Student: The target is the plant protein AT5g54940/MBG8_21: MVELDIQIPSAYDPFAEAKDSDAPGAKENIHIRIQQRNGKKSLTTVQGLKKEYSYERILKDLKKDFCCNGNVVQDKELGKIIQLQGDQRKKVSQFLVQTGIAKKDQIKIHGF
The starting binder is an antibody Fv: VH: QVQLVQSGAEVKKPGASVKVSCKAFGYTSTVHSIHWVRQAPGQGLEWVGWIYDSLDLTNYAQKFQGRVTMTRDTSISTAYMELSRLRSDDTAVYYCARARILTGELGIWGQGTMVTVSS VL: DIQMTQSPSSVSASVGDRVTIACRASESDEDFFNWYQQRPGKAPQLLIYADSTLHSGVPSRFSGSGSGTDFTLTINSLQPEDFATYYCQQNYDATTTFGGGTKLEIK

Predicted structure:
Amino acid sequence: MVELDIQIPSAYDPFAEAKDSDAPGAKENIHIRIQQRNGKKSLTTVQGLKKEYSYERILKDLKKDFCCNGNVVQDKELGKIIQLQGDQRKKVSQFLVQTGIAKKDQIKIHGF
Amino acid sequence: QVQLVQSGAEVKKPGASVKVSCKAFGYTSTVHSIHWVRQAPGQGLEWVGWIYDSLDLTNYAQKFQGRVTMTRDTSISTAYMELSRLRSDDTAVYYCARARILTGELGIWGQGTMVTVSS
Amino acid sequence: DIQMTQSPSSVSASVGDRVTIACRASESDEDFFNWYQQRPGKAPQLLIYADSTLHSGVPSRFSGSGSGTDFTLTINSLQPEDFATYYCQQNYDATTTFGGGTKLEIK
Repeated sequence: MVELDIQIPSAYDPFAEAKDSDAPGAKENIHIRIQQRNGKKSLTTVQGLKKEYSYERILKDLKKDFCCNGNVVQDKELGKIIQLQGDQRKKVSQFLVQTGIAKKDQIKIHGF
Repeated sequence: QVQLVQSGAEVKKPGASVKVSCKAFGYTSTVHSIHWVRQAPGQGLEWVGWIYDSLDLTNYAQKFQGRVTMTRDTSISTAYMELSRLRSDDTAVYYCARARILTGELGIWGQGTMVTVSS
Repeated sequence: DIQMTQSPSSVSASVGDRVTIACRASESDEDFFNWYQQRPGKAPQLLIYADSTLHSGVPSRFSGSGSGTDFTLTINSLQPEDFATYYCQQNYDATTTFGGGTKLEIK
């Protein structure tokens, strides 16, 4: 299990600002974060996808389309989290919107 | 290479439904959705919707909400579009096309299915 | 939903001419623009994707450019096979929108 690197956002989407002043995971928002790791590739985490979705099927498609490694981990407080090797923040955001898994205003990207 | 082959032309009366099939042949290394796009005689392209079959997710153009259903049968690599309560202005060629998820381009198109709605 | 304004709706040109077709989206969300060619009686074919990348097999006389809400397709040195209808397309928030089309005719 890789360590989740939670970063407080310093940038924001002006069109989503009114809905997302709370801490990550407080609402139906989806949080995409970056974790820097010494001597290793960075790690992108995806938190807050609907529980009804098969995280394993989503991960399979992400790995196939992004050509990267990845895993699903269970966090006691945050639930299931998708981990992807590398900085996949933009690609994941686009994928979730283009597939209808998430709306653009639900997605919060951290670690600019 | 990937091909999309659609079912044959249909003639329908107003109020009926039509179900068009789109069978995929071949393999790809990227993740795709199946889009349906129609074209009335002499008119431009009009998006109807897409299906992302990994999770059975669909999205329909607002104009077609409540009248269109997109489904798939993965065992035979076939997508379907069913349009109900047909009217004469639904007369069009209906195309299926495969879109790459990340970039959204419709790279592979079926040959089209003419649907004629007349009294 | 996004509105797509494509201009001109038609253009007459001669073999060898340079033609530019424009599309404007009503909003921008960093989604890619794509361009299609459709010959009479045929399905559309992908021409350019991701704003400016030529699809496999597309001649280099075609080019795409633009950013934000404004995009153009340029055809240098028109050939007889280029007389067709051209469409732009963009995704926005899981929806797909086509431009109204530009019919390119022999002058």
Where do they meet?

Tutor: On a mostly helical surface, where hydrophobic Phe66, Phe95 and Ile101 lie among charged residues such as Arg57, Asp61, Lys64 and Asp65. The VH loops make most of the contacts. Binder residues carry VH or VL, unprefixed residues are the target's, and numbering is sequential along each chain. Every structure and binding change here is computed, with no measurement to confirm it.

Student: Does VH Ser54 to Lys push affinity up or down?

Tutor: Far down, in the prediction. In CDR-H2, the serine hydrogen-bonds to Asp61 and, through backbone, to Arg57. The mutant cannot be placed reliably, perhaps because a long, positive side chain fits poorly beside Arg57.

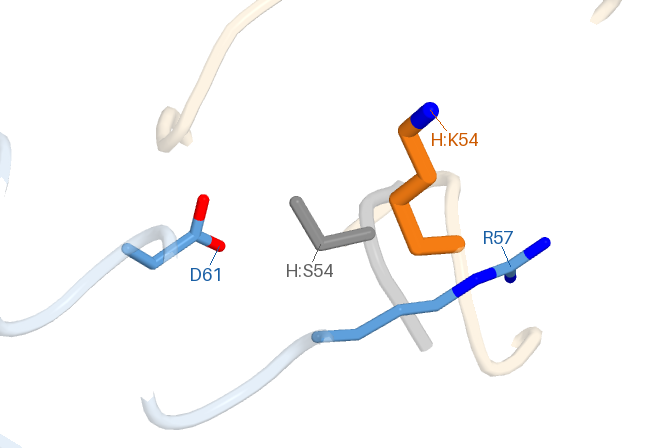
VH Ser54 to Lys, overlaid on the parent's pose, with the old side chain gray, the new orange, and target Arg57 and Asp61 blue. In every panel, a dashed line is a polar contact in that particular model; the text counts only contacts that most of the models share.

Student: Does VL Glu30 to Gln weaken or strengthen binding?

Tutor: Neither; predicted binding is about steady, so the parent stays. Neither side chain makes a lasting contact from CDR-L1. Elsewhere, the VL Asp29 salt bridge to Lys104 and the VH Thr28 hydrogen bond to Lys64 disappear at little apparent cost.

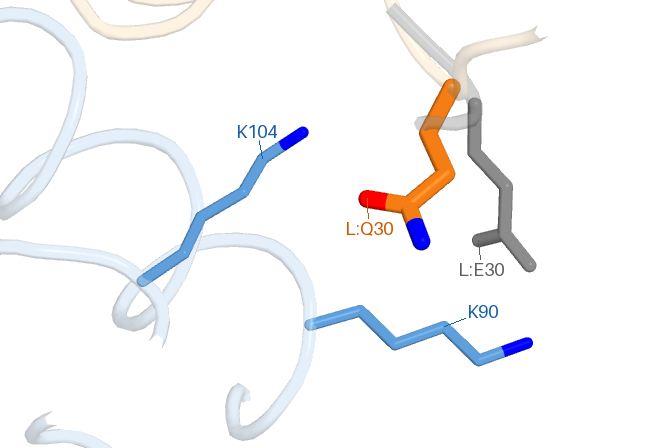
VL Glu30 to Gln, with Lys90 and Lys104.

Student: Does the VH Ile101 to Trp mutant bind less or more avidly than the parent?

Tutor: Far less avidly, as modelled. This CDR-H3 isoleucine rests against Phe95 and Thr99. Tryptophan yields no dependable pose, suggesting its ring is too bulky here.

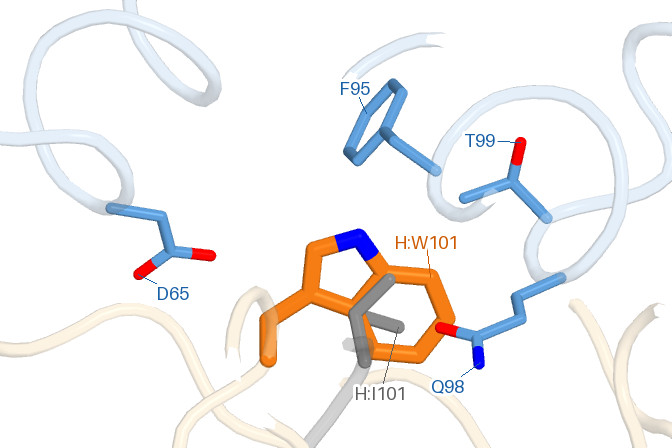
VH Ile101 to Trp, with Asp65, Phe95, Gln98 and Thr99.

Student: What is the expected outcome of VH Trp50 to Val?

Tutor: Likely much impaired. The CDR-H2 tryptophan lies against Thr99, and with valine the binding mode becomes uncertain. A branched side chain may suit this spot poorly, though one swap cannot show that the ring is essential.

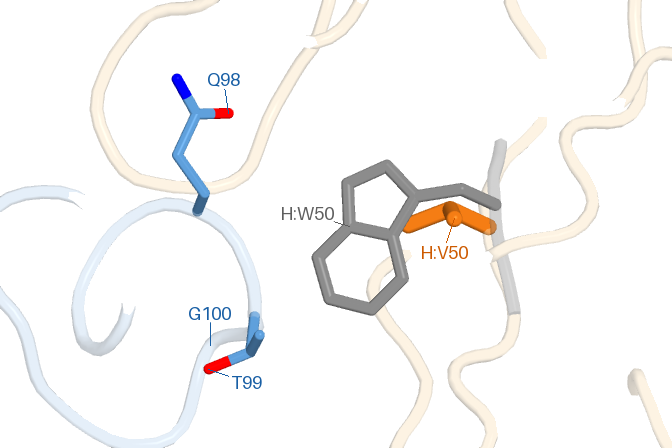
VH Trp50 to Val, with Gln98, Thr99 and Gly100.

Student: Does VL Asn91 to Ser move affinity up or down?

Tutor: Up, by prediction, and this becomes the parent. Both side chains only graze Gln98 from CDR-L3. VL Asp93 gains a salt bridge to Lys103, while VH Thr28 loses its bond to Lys64 and VH Leu55 leaves Ile101. The benefit may be indirect, through how the loop settles.

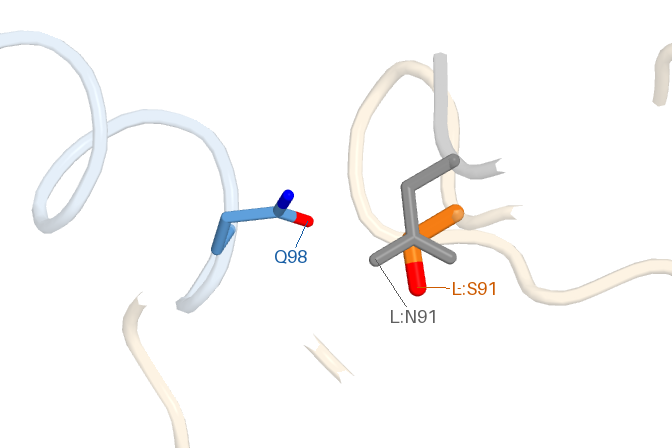
VL Asn91 to Ser, with Gln98.

Student: Do VH Ile34 to Met and VH Trp50 to Asn together weaken or strengthen binding?

Tutor: They strengthen predicted binding, and both carry forward. VH position 34 has no stable target contact either way, and the asparagine gives up the packing on Thr99. However, VH Val31 gains Phe95, VH Tyr52 settles against Asp61, and VH Leu55 trades Arg57 for Tyr53, although the Lys103 bridge goes. Repacking may explain the gain, but neither swap can take the credit alone.

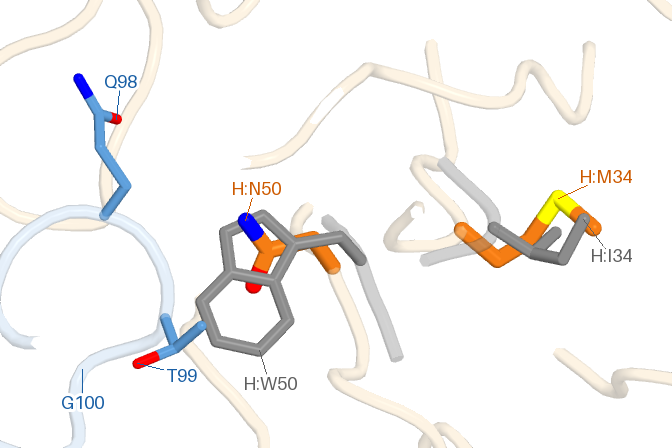
VH Trp50 to Asn and VH Ile34 to Met, with Gln98, Thr99 and Gly100.

Student: With VH Thr28 to Tyr and VH Val31 to Asn, is binding less or more avid?

Tutor: Less avid, as computed. In CDR-H1, the valine nestles against Asp61, Lys64, Asp65 and Phe95. Asparagine keeps Lys64 and hydrogen-bonds to Asp65 but loses the others, and the tyrosine drops threonine's faint touch on Lys64. VH Leu102 also leaves Gln94. A new bond from VH Ser29 to Lys64 apparently cannot compensate.

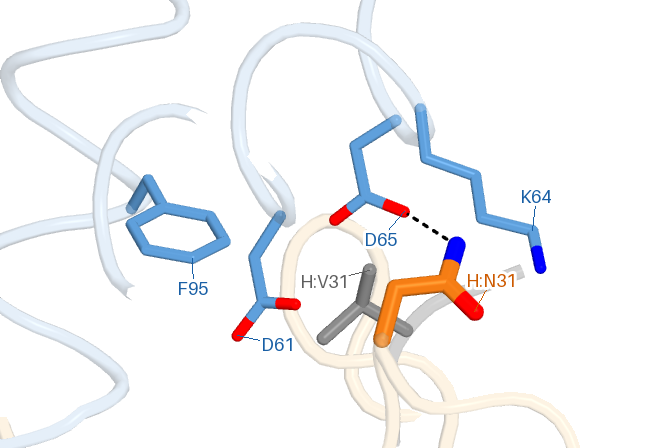
VH Val31 to Asn, with Asp61, Lys64, Asp65 and Phe95.

Student: What should I expect from VH Val31 to Asn with VH Leu57 to Met?

Tutor: Likely severely impaired binding. The swaps disturb both the valine's patch and the leucine's CDR-H2 contact with Gly100 and Ile101, and no convincing pose emerges. Their effects cannot be separated.

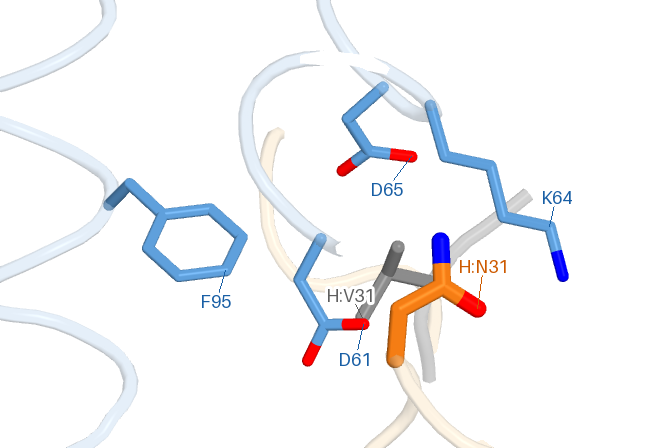
VH Val31 to Asn, overlaid on the parent's pose, with Asp61, Lys64, Asp65 and Phe95.

Student: Does VL Ala94 to Phe send affinity up or down?

Tutor: Sharply down, in the model. The CDR-L3 alanine skims the stretch from Val97 to Gly100, whereas phenylalanine presses on Gly100 alone. There is probably too little room for a ring.

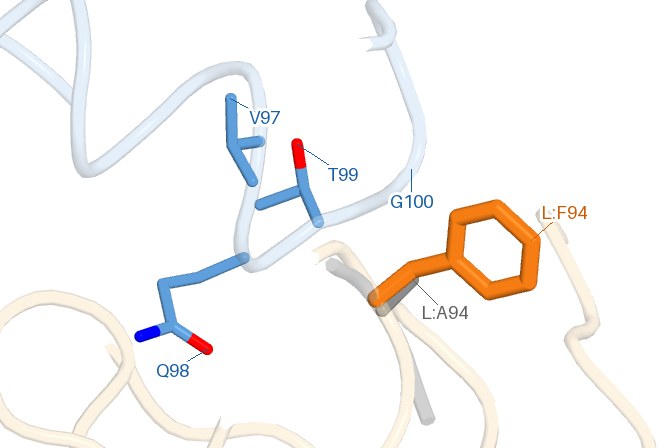
VL Ala94 to Phe, with Val97, Gln98, Thr99 and Gly100.

Student: Does VH Leu57 to Val weaken or strengthen binding?

Tutor: It is predicted to weaken it. Valine keeps Gly100 but exchanges Ile101 for Tyr53, and VH Tyr52 stops packing against Asp61. The shorter hydrophobic side chain may fill this space less well.

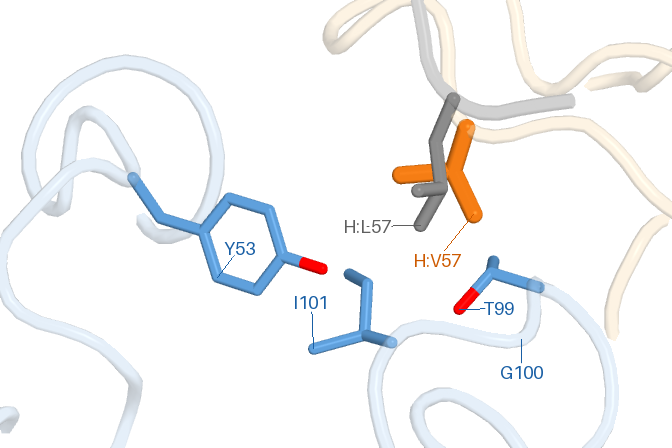
VH Leu57 to Val, with Tyr53, Thr99, Gly100 and Ile101.

Student: Is the mutant with VH Val31 to Leu and VL Asp93 to Glu less or more avid?

Tutor: Far less avid, by prediction. Leucine retains Asp61 and Asp65 but loses Lys64, Phe95 and the backbone bond to Asp65. The glutamate lies against Val97 just as aspartate does. That points toward poor shape at VH position 31, without isolating it.

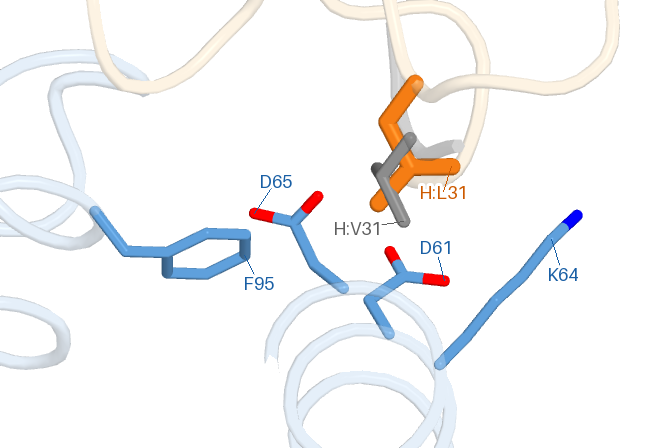
VH Val31 to Leu, with Asp61, Lys64, Asp65 and Phe95.

Student: What is expected of VH Thr28 to Asp with VH Thr30 to Tyr?

Tutor: Likely comparable binding, and the parent stays. Before and after, both positions merely brush Lys64, and VH position 30 also brushes Asp65. They seem too peripheral for the added charge or ring to matter.

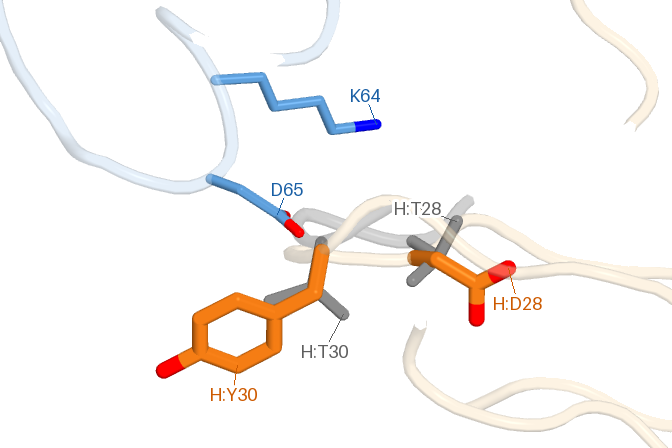
VH Thr30 to Tyr and VH Thr28 to Asp, with Lys64 and Asp65.

Student: Do VH Ser29 to Gly and VL Asp93 to Tyr push affinity up or down?

Tutor: Down, as computed. Glycine, like serine, hardly reaches Lys64, while tyrosine adds Lys104 to the Val97 contact. But backbone hydrogen bonds vanish between VH Val31 and Asp65 and between VH Leu102 and Gln94. A looser CDR-H1 or a bulkier CDR-L3 could be responsible.

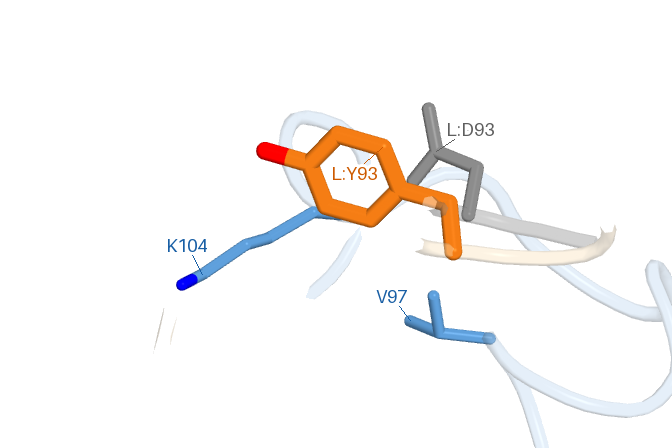
VL Asp93 to Tyr, with Val97 and Lys104.

Student: Do VH Ser33 to Leu and VH Asn50 to Trp weaken or strengthen binding?

Tutor: They strengthen it in the model, giving a new parent. Neither old residue holds a target contact, whereas leucine lightly meets Gln98 and Thr99 and the restored tryptophan covers Thr99. VL Glu30 gains a salt bridge to Lys90 and VH Leu55 regains Arg57, though hydrogen bonds to Asp65 and Thr99 are lost. Together the larger side chains may enclose Thr99 better.

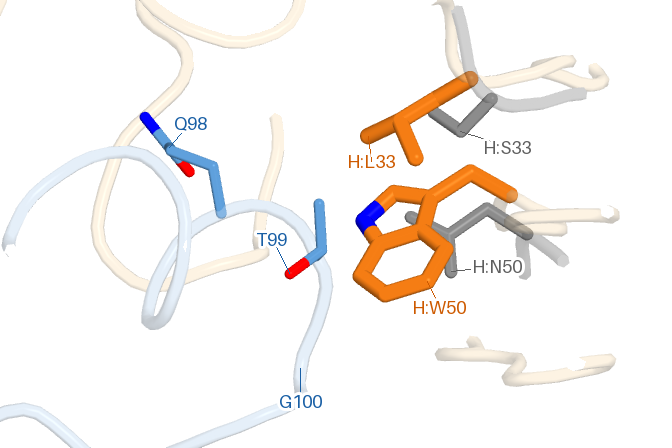
VH Asn50 to Trp and VH Ser33 to Leu, with Gln98, Thr99 and Gly100.

Student: Does the VH Leu57 to Asn mutant bind less or more avidly?

Tutor: About equally, by prediction, so leucine stays. Packing against Tyr53 and Ile101 gives way to a hydrogen bond with the Thr99 backbone. At Lys104, a VL Tyr92 hydrogen bond replaces the VL Asp29 salt bridge. Gains and losses seem to balance.

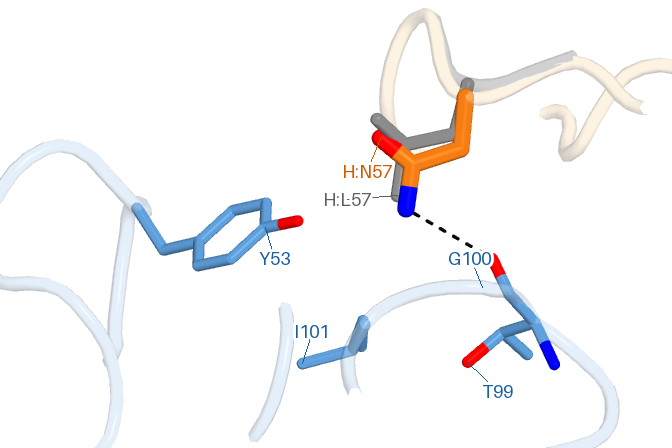
VH Leu57 to Asn, with Tyr53, Thr99, Gly100 and Ile101.

Student: What is the expected result of VH Val31 to Gln with VH Leu33 to Asn?

Tutor: Likely impaired binding. Asparagine bonds to the Gln98 backbone, but glutamine loses the valine's contact with Lys64, and VH Leu55 leaves Arg57. The new polar bond may not repay the lost packing.

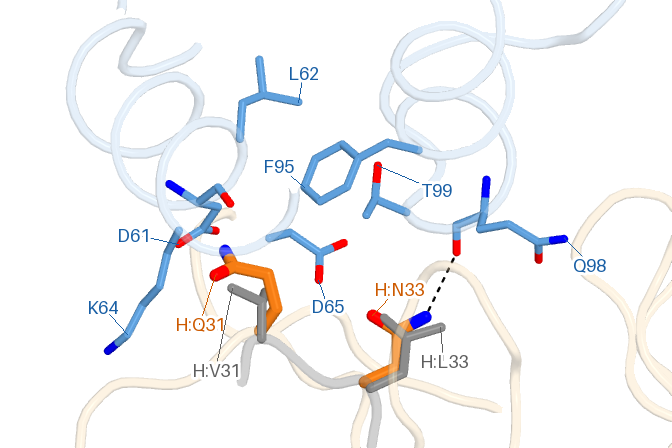
VH Val31 to Gln and VH Leu33 to Asn, with target residues including Asp61, Lys64, Asp65 and Gln98.

Student: Do VH Ile101 to Tyr and VL Asp93 to Trp move affinity up or down?

Tutor: Far down, as modelled. Tryptophan turns glancing contacts into packing on Val97 and Lys104 and adds Gln94. Yet tyrosine abandons Phe95 and Thr99 for Asp65, VH Tyr52 loses Phe95, and VH Leu102 loses both Phe66 and Phe95. The hydrophobic centre appears to come apart.

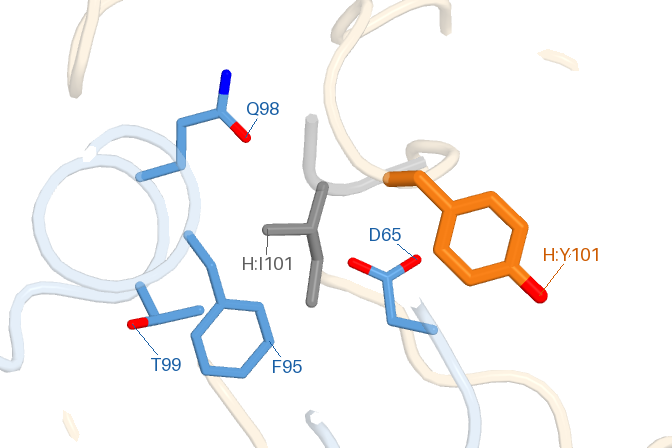
VH Ile101 to Tyr, with Asp65, Phe95, Gln98 and Thr99.

Student: Which design ranks best overall?

Tutor: The one carrying VH Ser33 to Leu, VH Ile34 to Met and VL Asn91 to Ser, with VH Trp50 back in place. It is predicted to bind far better than the start, with a confidently modelled interface: VH: QVQLVQSGAEVKKPGASVKVSCKAFGYTSTVHLMHWVRQAPGQGLEWVGWIYDSLDLTNYAQKFQGRVTMTRDTSISTAYMELSRLRSDDTAVYYCARARILTGELGIWGQGTMVTVSS VL: DIQMTQSPSSVSASVGDRVTIACRASESDEDFFNWYQQRPGKAPQLLIYADSTLHSGVPSRFSGSGSGTDFTLTINSLQPEDFATYYCQQSYDATTTFGGGTKLEIK

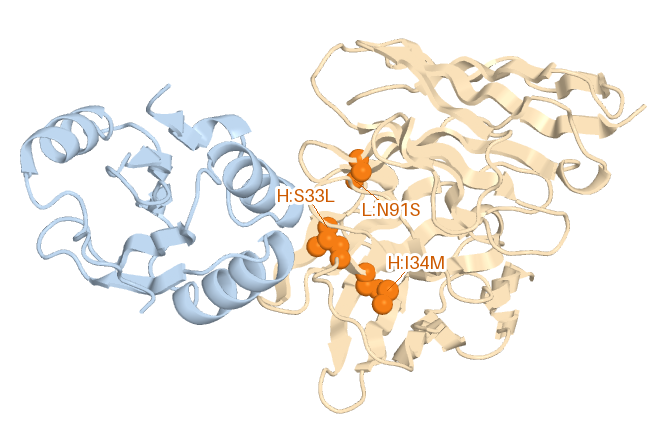
The final complex, with the target pale blue, the binder pale orange and side chains differing from the start as orange spheres.

Student: So what does this target want from a binder?

Tutor: The predictions favor a hydrophobic centre, with VH Tyr52, VH Ile101 and VH Leu102 around Phe95, and VH Trp50 paired with VH Leu33 near Thr99. Beside Asp61 they favor compact side chains: VH Val31 for packing and VH Ser54 for hydrogen bonding. VH Leu55 and VH Leu57 cover Tyr53 and Ile101, though asparagine can replace the latter. Acidic VL Asp29 and VL Glu30 meet Lys104 and Lys90, while VL positions 91 and 94 do best small.

They disfavor aromatics at VH 101 or VL 94, lysine at VH 54, and valine at VH 50 or VH 57. Every mutant replacing VH Val31 also fares worse, although each carries a second swap.